# Nanobody design against a CXADR-like membrane protein

The target is CXADR-like membrane protein isoform X4 from Lates, possibly just one domain of it. The site considered here spans strands, loops and short helical stretches, and mixes hydrophobic with charged side chains. All structures and binding outcomes below are computed predictions, not laboratory measurements.

Target sequence: MRHFGRLIWIVIYGISTVSCQVKVEGFISDSVLLPCIYREGPLPDQFNVHWRDKDDKIVLDINNRVQDLTTQDQVFKGRVRSFPDEYKAGNFTVVLEQARQSDSGIYECHVPKVDFQRRVQLTVAGL

Starting nanobody (VHH): EVQLVESGGGLVQAGGSLRLSCVASGINFRLLYMAWYRQPPGNERDWVATILVEDIQYADSVKGRFTVSRDNAKNTLYLQMNSLEPEDTATYYCWDILKNIWGQGTLVTVSS

The predicted pose of the binder on its target:
């Protein structure tokens, strides 16, 4: 029996602990959510999070629990939101606003201190 | 247009329970990317819970006492609040994360 209409859950059950990949779809000019939630264990008092796009460009760095926009690639400036109040709870999700078709690709959220990675495949379709 | 309307707030004694509702209107909502926040009187808005599809995260101060659920048929997000304490007194807001839309809030007052 398939999961209750959630295709990413079907993929996650079999392989989520090692190489989970979440699929996200959006349309040009919409906001899209790139999920990254760490629940595997406690977070240390100090940690970094690195969000990268398909070309290894910086979507967002979180340095020691603080969002760092100075390193963000120009293509993402002004279009990325995150949830700083939730970093301590392991929520490193970003919202990419005003999506473009060229934003399509694989994004990676990496938390080196706890050896955690989340991959998100984003597809942005035209009208 | 999208509107979020919270309800279910009120006066309750410490140790009591309340169930808050957040009804989405004006669109076909699946309530996939939502949050609950609260603003105690005279204070800044505090995070309560975040819902990302089936992944729900709670602030430490409410874990074990508050539970989020949803009813997609009614386009309603719920916050079940148990074992309420005076420190839970606040205006409670739901937030649509992708659209960046907040409801108007519902006041919860917990008396000693």
């Amino acid at each position: 029996m398939r999961h209750f209409g959630r295709l990413i859950w079907i993929v996650i059950y079999g392989i989520s602990t090692v190489s989970c990949q979440v699929k996200v779809e959006g349309f040009i000019s919409d906001s899209v959510l790139l999920p990254c939630i760490y629940r595997e264990g406690p977070l240390p008092d100090q940690f970094n999070v690195h969000w990268r796009d398909k070309d290894d460009k910086i979507v967002l760095d979180i340095n020691n629990r603080v969002q760092d926009l100075t390193t963000q690639d120009q293509v993402f400036k002004g279009r990325v939101r995150s949830f700083p109040d939730e970093y301590k709870a392991g929520n490193f999700t970003v919202v990419l606003e005003q999506a473009r078709q060229s934003d399509s690709g694989i994004y990676e959220c990496h938390v080196p201190k706890v050896d955690f990675q989340r991959r998100v495949q984003l597809t942005v379709a035209g009208l | 247009e999208v509107q979020l309307v919270e309800s279910g707030g009120g006066l309750v004694q410490a140790g009591g329970s309340l169930r808050l509702s957040c009804v989405a209107s004006g669109i076909n909502f699946r309530l996939l990317y939502m949050a609950w926040y609260r603003q105690p009187p005279g204070n800044e808005r505090d995070w309560v819970a975040t819902i990302l599809v089936e992944d729900i995260q709670y602030a430490d101060s409410v874990k074990g006492r508050f539970t989020v659920s949803r009813d997609n048929a009614k386009n309603t997000l719920y916050l079940q609040m148990n074992s309420l304490e005076p420190e839970d007194t606040a205006t409670y807001y739901c937030w649509d994360i992708l659209k960046n839309i907040w409801g108007q809030g519902t006041l919860v007052t917990v008396s000693s």

Numbering is sequential along each chain and follows no antibody scheme. Each candidate is made from, and compared with, the best design so far, called the parent. The first parent is the starting nanobody, which has no reliable placement on the target.

## 1. E54Y/N100Y

Tyrosines replace the binder's Glu54 in CDR2 and Asn100 in CDR3, neither of which has assignable contacts. The complex is predicted to form less readily than the parent's. The pose remains uncertain, so contacts offer no explanation.

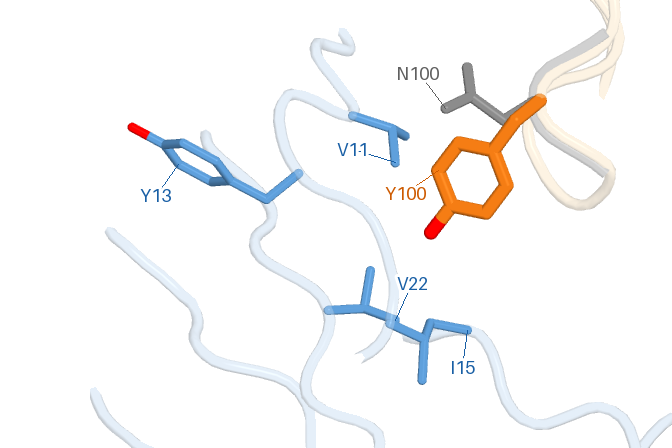
N100Y near target Val11, Tyr13 and Ile15, with the old binder laid onto the new pose, the old side chain gray, the new one orange and target residues blue. These views use one predicted model apiece and draw its polar contacts as dashes; the text follows the consensus of the predictions, so the two can differ.

## 2. E54Y/Q57F/L98N

E54Y now accompanies an aromatic ring at CDR2 position 57 and a polar amide at CDR3 position 98. Against the parent, the prediction is worse. Again, no dependable pose emerges to interpret.

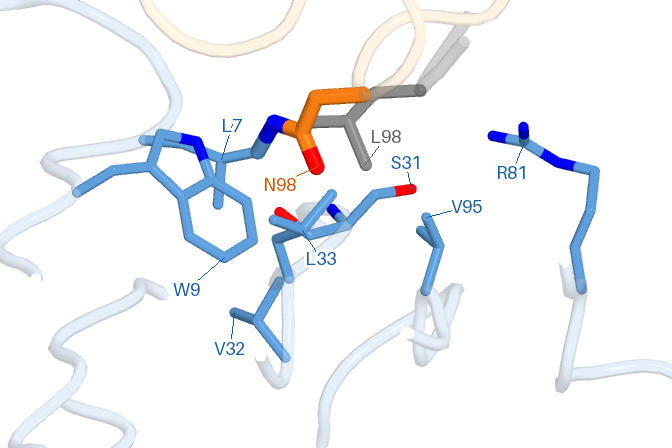
L98N with target Ser31, Leu33 and Val95.

## 3. E54Q/D55G

These substitutions remove two neighboring negative charges from CDR2. Swap them in and the nanobody ends up a weaker predicted binder. Its placement is still unresolved, leaving the cause unknown.

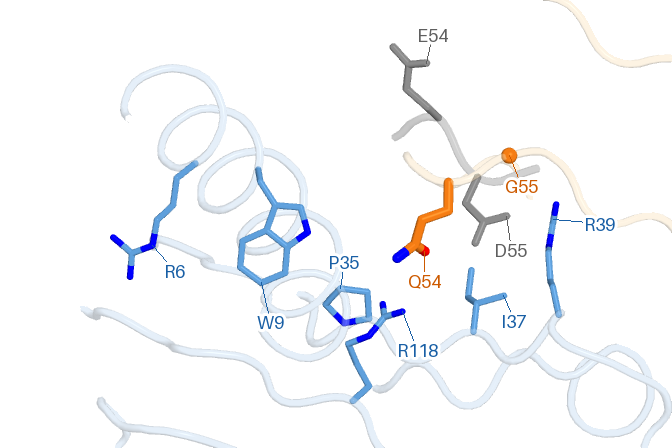
E54Q/D55G with target Pro35, Ile37 and Arg39.

## 4. D55W

CDR2's Asp55, with no known partner, becomes tryptophan. The variant's predicted affinity is higher than the parent's. A credible pose appears, with Trp55 against target Ile37 and Asn91, and the broad ring plausibly provides a hydrophobic foothold. This becomes the parent.

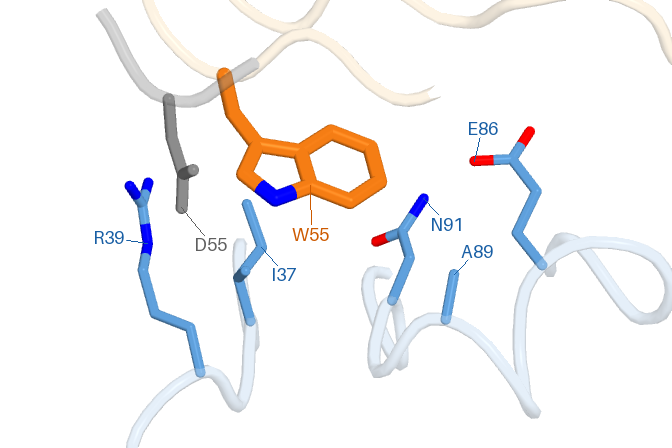
D55W with target Ile37, Arg39 and Asn91.

## 5. I97D/L98W/N100Q

In CDR3, Ile97 touches target Phe83 and makes a backbone hydrogen bond to target Arg81, which Asn100 also contacts. Leu98 lies against target Ser31, Val32, Leu33 and Val95, with a backbone hydrogen bond to that serine.

Relative to the parent, the substitutions greatly weaken the modelled association. The pose dissolves, perhaps because this largely hydrophobic patch suits neither a charge at binder position 97 nor extra bulk at 98.

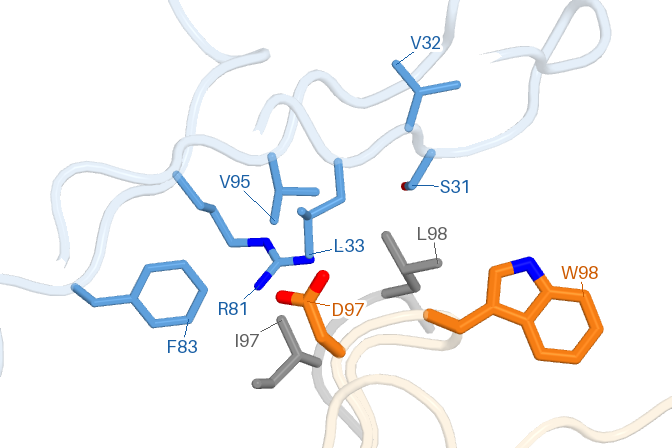
L98W/I97D laid onto the earlier pose, with target Leu33, Phe83 and Val95.

## 6. W55D/Q57F/N100K

The binder's Trp55 rests on target Ile37 and Asn91, its Gln57 on target Ala89, and its Asn100 on target Arg81. With these substitutions, predicted binding comes out stronger, and the candidate becomes the parent.

The restored Asp55 still touches target Ile37 and forms a salt bridge with target Arg39. Phe57 covers target Ile37, Arg39 and Asn91, apparently taking over the tryptophan's role. Lys100 pairs with target Glu97, although it sits near the like-charged Arg81. Binder Ile56 also gains a backbone hydrogen bond to target Arg39. The new charge pairs may help, but no substitution is isolated.

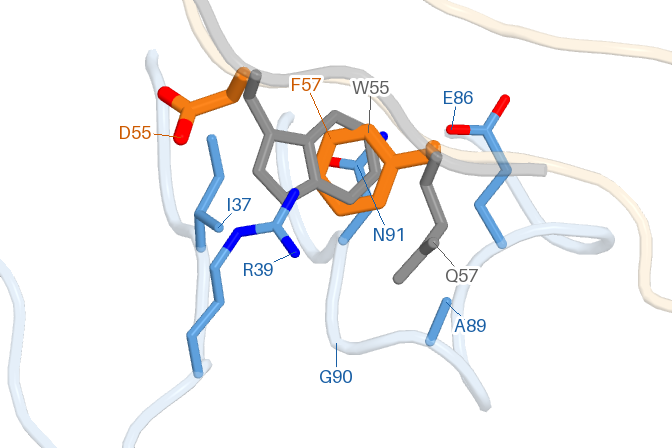
Q57F/W55D with target Ile37, Arg39 and Asn91.

## 7. R30G/I56T

Arg30 in CDR1 has no stable partner, and Ile56 in CDR2 hydrogen-bonds to target Arg39 through the backbone. The complex is expected to form more readily, and both substitutions carry forward. Thr56 keeps the bond and Gly30 makes no steady contact, so the contacts leave the gain unexplained.

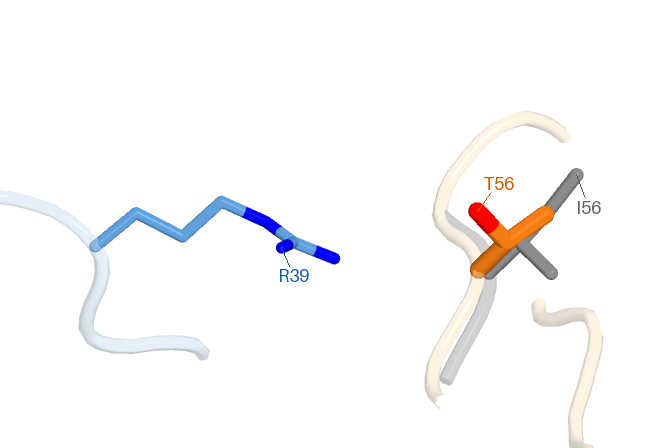
I56T with target Arg39.

## 8. L52A/F57S/L98T

Three binder side chains shrink: Leu52 on target Thr93, Phe57 on target Ile37, Arg39 and Asn91, and Leu98 on target Ser31 and Val95. The computed result is far worse than the parent's. No reliable pose survives, probably because too much hydrophobic surface disappears at once.

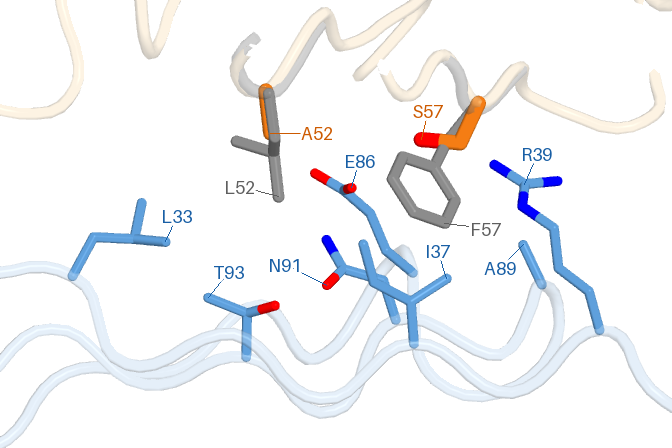
F57S/L52A laid onto the earlier pose, with target Ile37, Asn91 and Thr93.

## 9. T50H

Thr50 in CDR2 touches and hydrogen-bonds to target Glu86. Swap in histidine and the nanobody becomes a much weaker predicted binder.

His50 finds no steady partner, and the pose shifts. Framework Trp47 loses target Asp85 and Glu86, while binder Phe29 meets target residues 25 to 27. This single substitution suggests that a small hydroxyl fits beside the target's carboxylate where an imidazole ring does not.

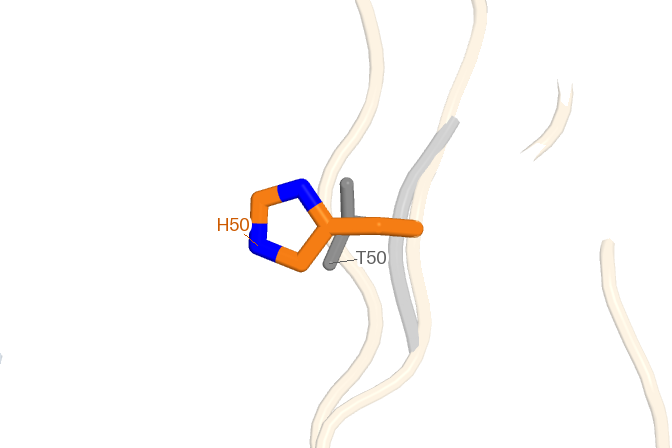
T50H with the old binder laid onto the new pose and no target residue close enough to draw.

## 10. V53Y

Val53 in CDR2 makes no lasting target contact. With tyrosine there, predicted affinity appears about the same, and the parent stays.

In a shifted pose, Tyr53 reaches target Leu33, binder Tyr33 gains target Phe83 and Asn91, and binder Leu52 gains target Ile37. Framework Trp47 loses its hydrogen bond to target Glu86, so gains and losses may cancel.

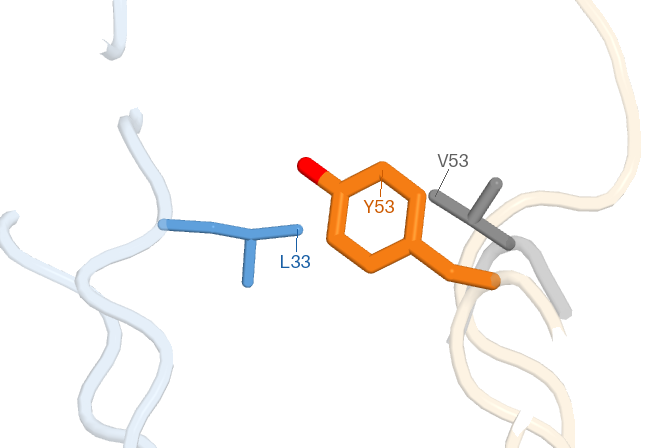
V53Y with target Leu33.

## 11. L52I/I97L

Binder Leu52 touches target Thr93, while Ile97 touches target Phe83 and bonds through the backbone to target Arg81. Exchanging these isomers weakens the predicted association. Both keep their partners and other residues add contacts, so the loss has no clear explanation, though side-chain branching may matter.

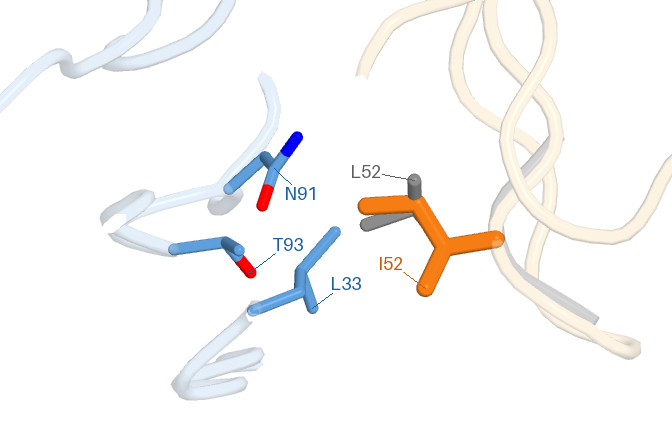
L52I with target Leu33, Asn91 and Thr93, the old binder laid onto the new pose.

## 12. V53Y/F57V/I97V

Binder Val53 has no steady partner, Phe57 covers target Ile37, Arg39 and Asn91, and Ile97 meets target Arg81 and Phe83. With these substitutions, modelled binding comes out stronger, making this the parent.

The pose shifts. Tyr53 lies against target Trp9, Leu33 and Pro35, Val57 touches target Ala89, and Val97 retains its partners. Binder Tyr33 gains target Phe83 and Thr93, plus a hydrogen bond to target Asn91. Since V53Y alone was neutral, the smaller valines may let both tyrosines settle more snugly.

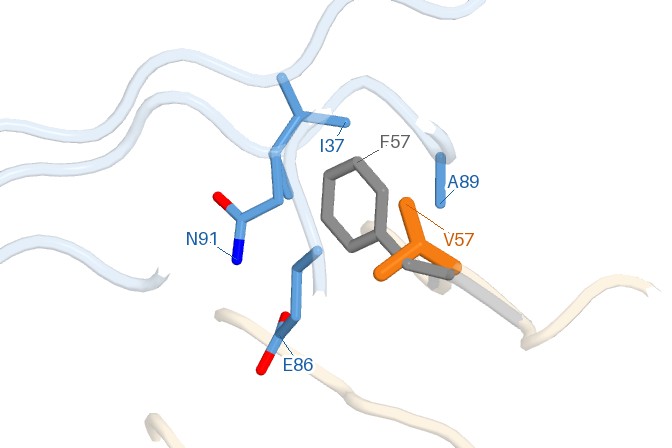
F57V with target Ile37, Ala89 and Asn91, the old binder laid onto the new pose.

## 13. F29I/Y33L/Y58I

In CDR1, Phe29 touches target Phe4, while Tyr33 contacts target Leu33, Phe83 and Thr93 and hydrogen-bonds to target Asn91. CDR2's Tyr58 only grazes target Ala89. The substituted complex is predicted to form far less readily.

Binder Ile29 has no steady partner, and Ile58 remains marginal. The leucine at binder position 33 keeps only target Leu33 and Phe83. Losing the tyrosine's reach and hydroxyl is a likely contributor.

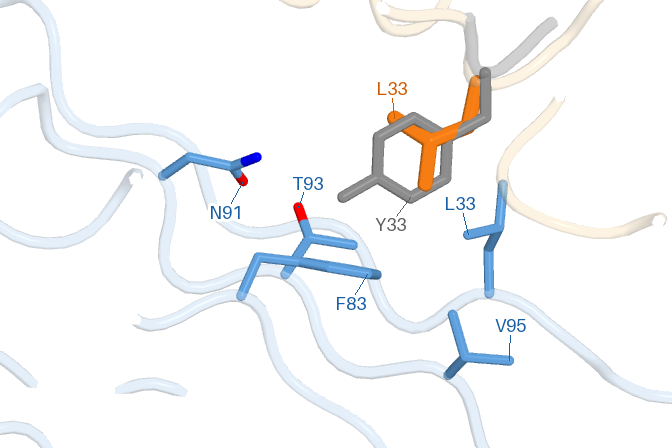
Y33L with target Leu33, Phe83, Asn91 and Thr93.

## 14. F29Y/Y33I/Y53F

Binder Phe29 and Tyr33 start with those same partners, and Tyr53 rests on target Trp9, Leu33 and Pro35. The prediction is worse than for the parent.

Binder Tyr29 lacks steady contact, Ile33 retains only target Leu33, and Phe53 just brushes target Pro35. Thinner coverage of this hydrophobic surface and the missing bond to target Asn91 may account for the decline.

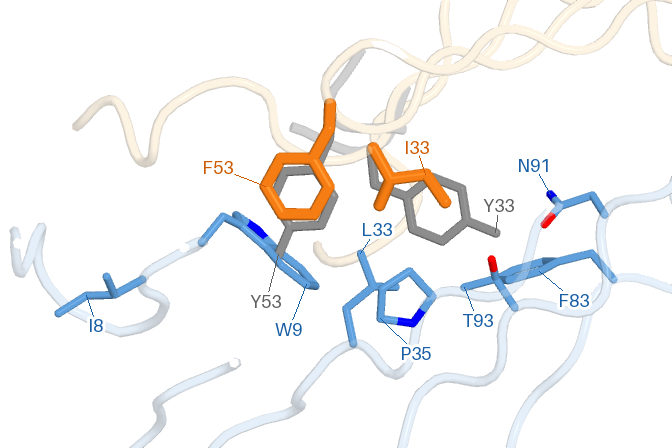
Y33I/Y53F with target Trp9, Leu33, Pro35 and Asn91.

## 15. F29Y/L32M

In CDR1, Phe29 touches target Phe4 and Leu32 has no regular partner. Swap in tyrosine and methionine, and the nanobody is expected to bind about like the parent, which stays. Tyr29 contacts target Arg6 instead, while Met32 remains unengaged, suggesting the contact with target Phe4 is replaceable.

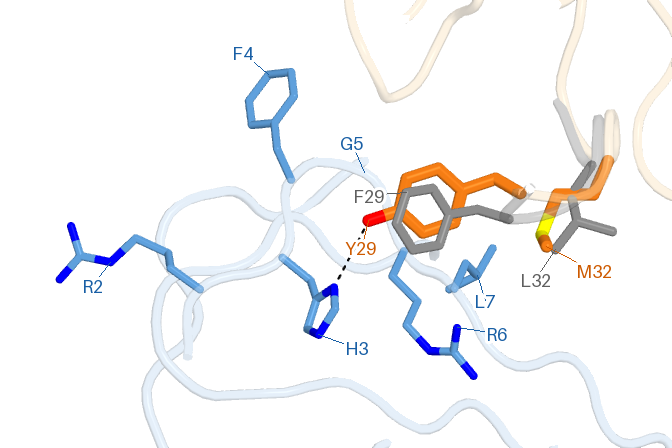
F29Y/L32M with target Phe4 and Arg6.

## 16. Y33R/L52F/L98W

Binder Tyr33 spans target Leu33, Phe83, Asn91 and Thr93. Leu52 meets target Leu33, Pro35, Ile37 and Thr93, and Leu98 meets target Val95. The variant's computed affinity is far lower. It has no trustworthy pose, plausibly because a charge and two larger rings disrupt a closely fitted hydrophobic patch.

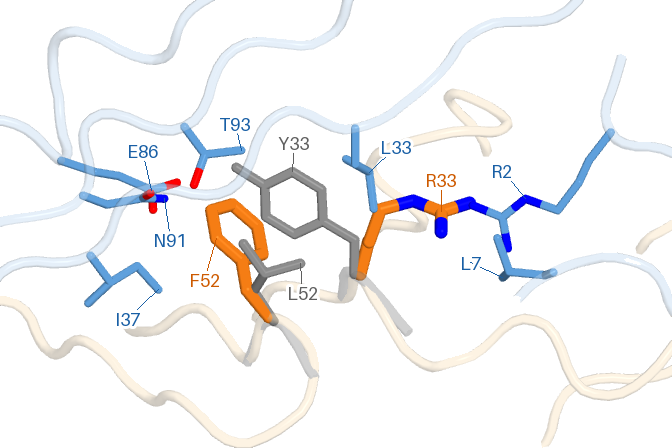
Y33R/L52F laid onto the earlier pose, with target Leu33, Ile37 and Thr93.

## 17. F29V/Y58W/V97F

Binder Phe29 touches target Phe4, Tyr58 skims target Ala89, and Val97 meets target Arg81 and Phe83. Relative to the parent, the substitutions weaken the predicted association.

Val29 loses its contact, Trp58 still only skims, and Phe97 keeps the valine's partners. The larger rings reach nothing new and may not compensate for the loss at binder position 29.

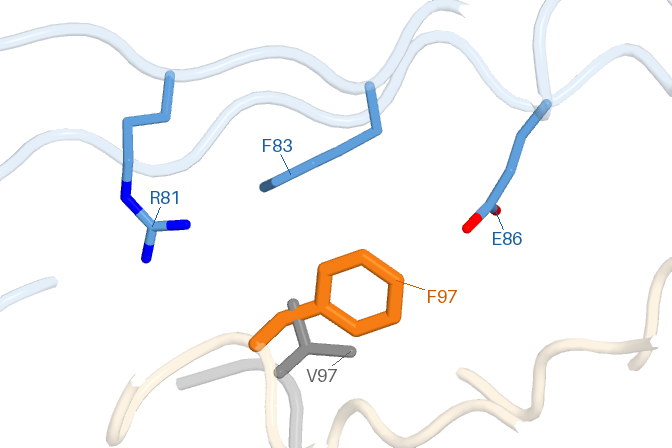
V97F with target Arg81 and Phe83.

## 18. F29Y/Y33W/L52V

Binder Phe29 sits on target Phe4, while Tyr33 and Leu52 share the surface around target Leu33 and Thr93. With these substitutions, predicted binding comes out far weaker, and the placement becomes uncertain. F29Y was tolerated in candidate 15, so suspicion falls on the bulkier Trp33, the shorter Val52, or both.

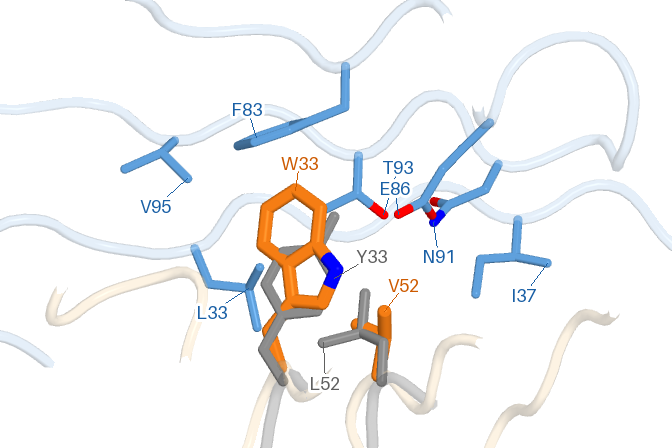
Y33W/L52V with target Leu33, Ile37, Phe83 and Thr93.

## 19. F29R/L52I/V57M

Binder Phe29 contacts target Phe4, Leu52 the patch including target Pro35, and Val57 target Ala89. The complex is predicted to form far less readily.

Arg29 has no stable partner, Ile52 loses target Pro35, and framework Trp47 loses its hydrogen bond to target Glu86. Met57 adds target Ile37 and Asn91, but that apparently cannot offset the combined losses.

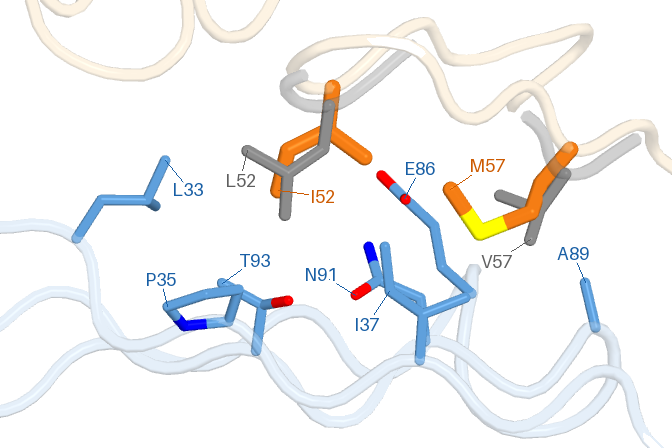
L52I/V57M with target Pro35, Ile37, Ala89 and Asn91.

## What the target wants from a binder

Candidate 12 is the best overall. It carries R30G/V53Y/I56T/Q57V/I97V/N100K relative to the start, has a confidently modelled interface, and is predicted to bind far better.

Final sequence: EVQLVESGGGLVQAGGSLRLSCVASGINFGLLYMAWYRQPPGNERDWVATILYEDTVYADSVKGRFTVSRDNAKNTLYLQMNSLEPEDTATYYCWDVLKKIWGQGTLVTVSS

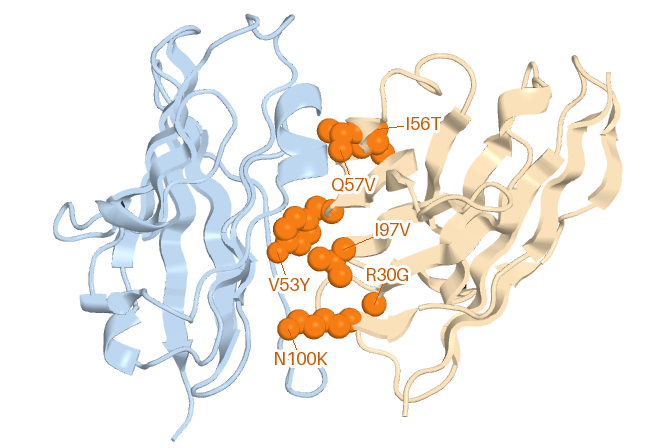
The final complex, with the target pale blue, the binder pale orange and side chains that differ from the start as orange spheres.

The predictions favor close hydrophobic packing around target Leu33, Pro35, Ile37, Phe83 and Val95. The binder supplies this with Tyr33, which also hydrogen-bonds to target Asn91, along with Leu52, Tyr53 and Leu98. Compact valines at 57 and 97 suit this arrangement, while Ile27 and Phe29 touch target Phe4.

Complementary polar groups complete the modelled interface. Binder Thr50 and Trp47 hydrogen-bond to target Glu86, and binder Asp55, Asp60 and Lys100 form salt bridges with target Arg39, Lys88 and Glu97, respectively.

The predictions disfavor histidine at binder position 50, the clearest single-substitution loss. They also argue against replacing binder Tyr33, Leu52 or Leu98, or putting a charge at 97, although those changes were only tried in combinations.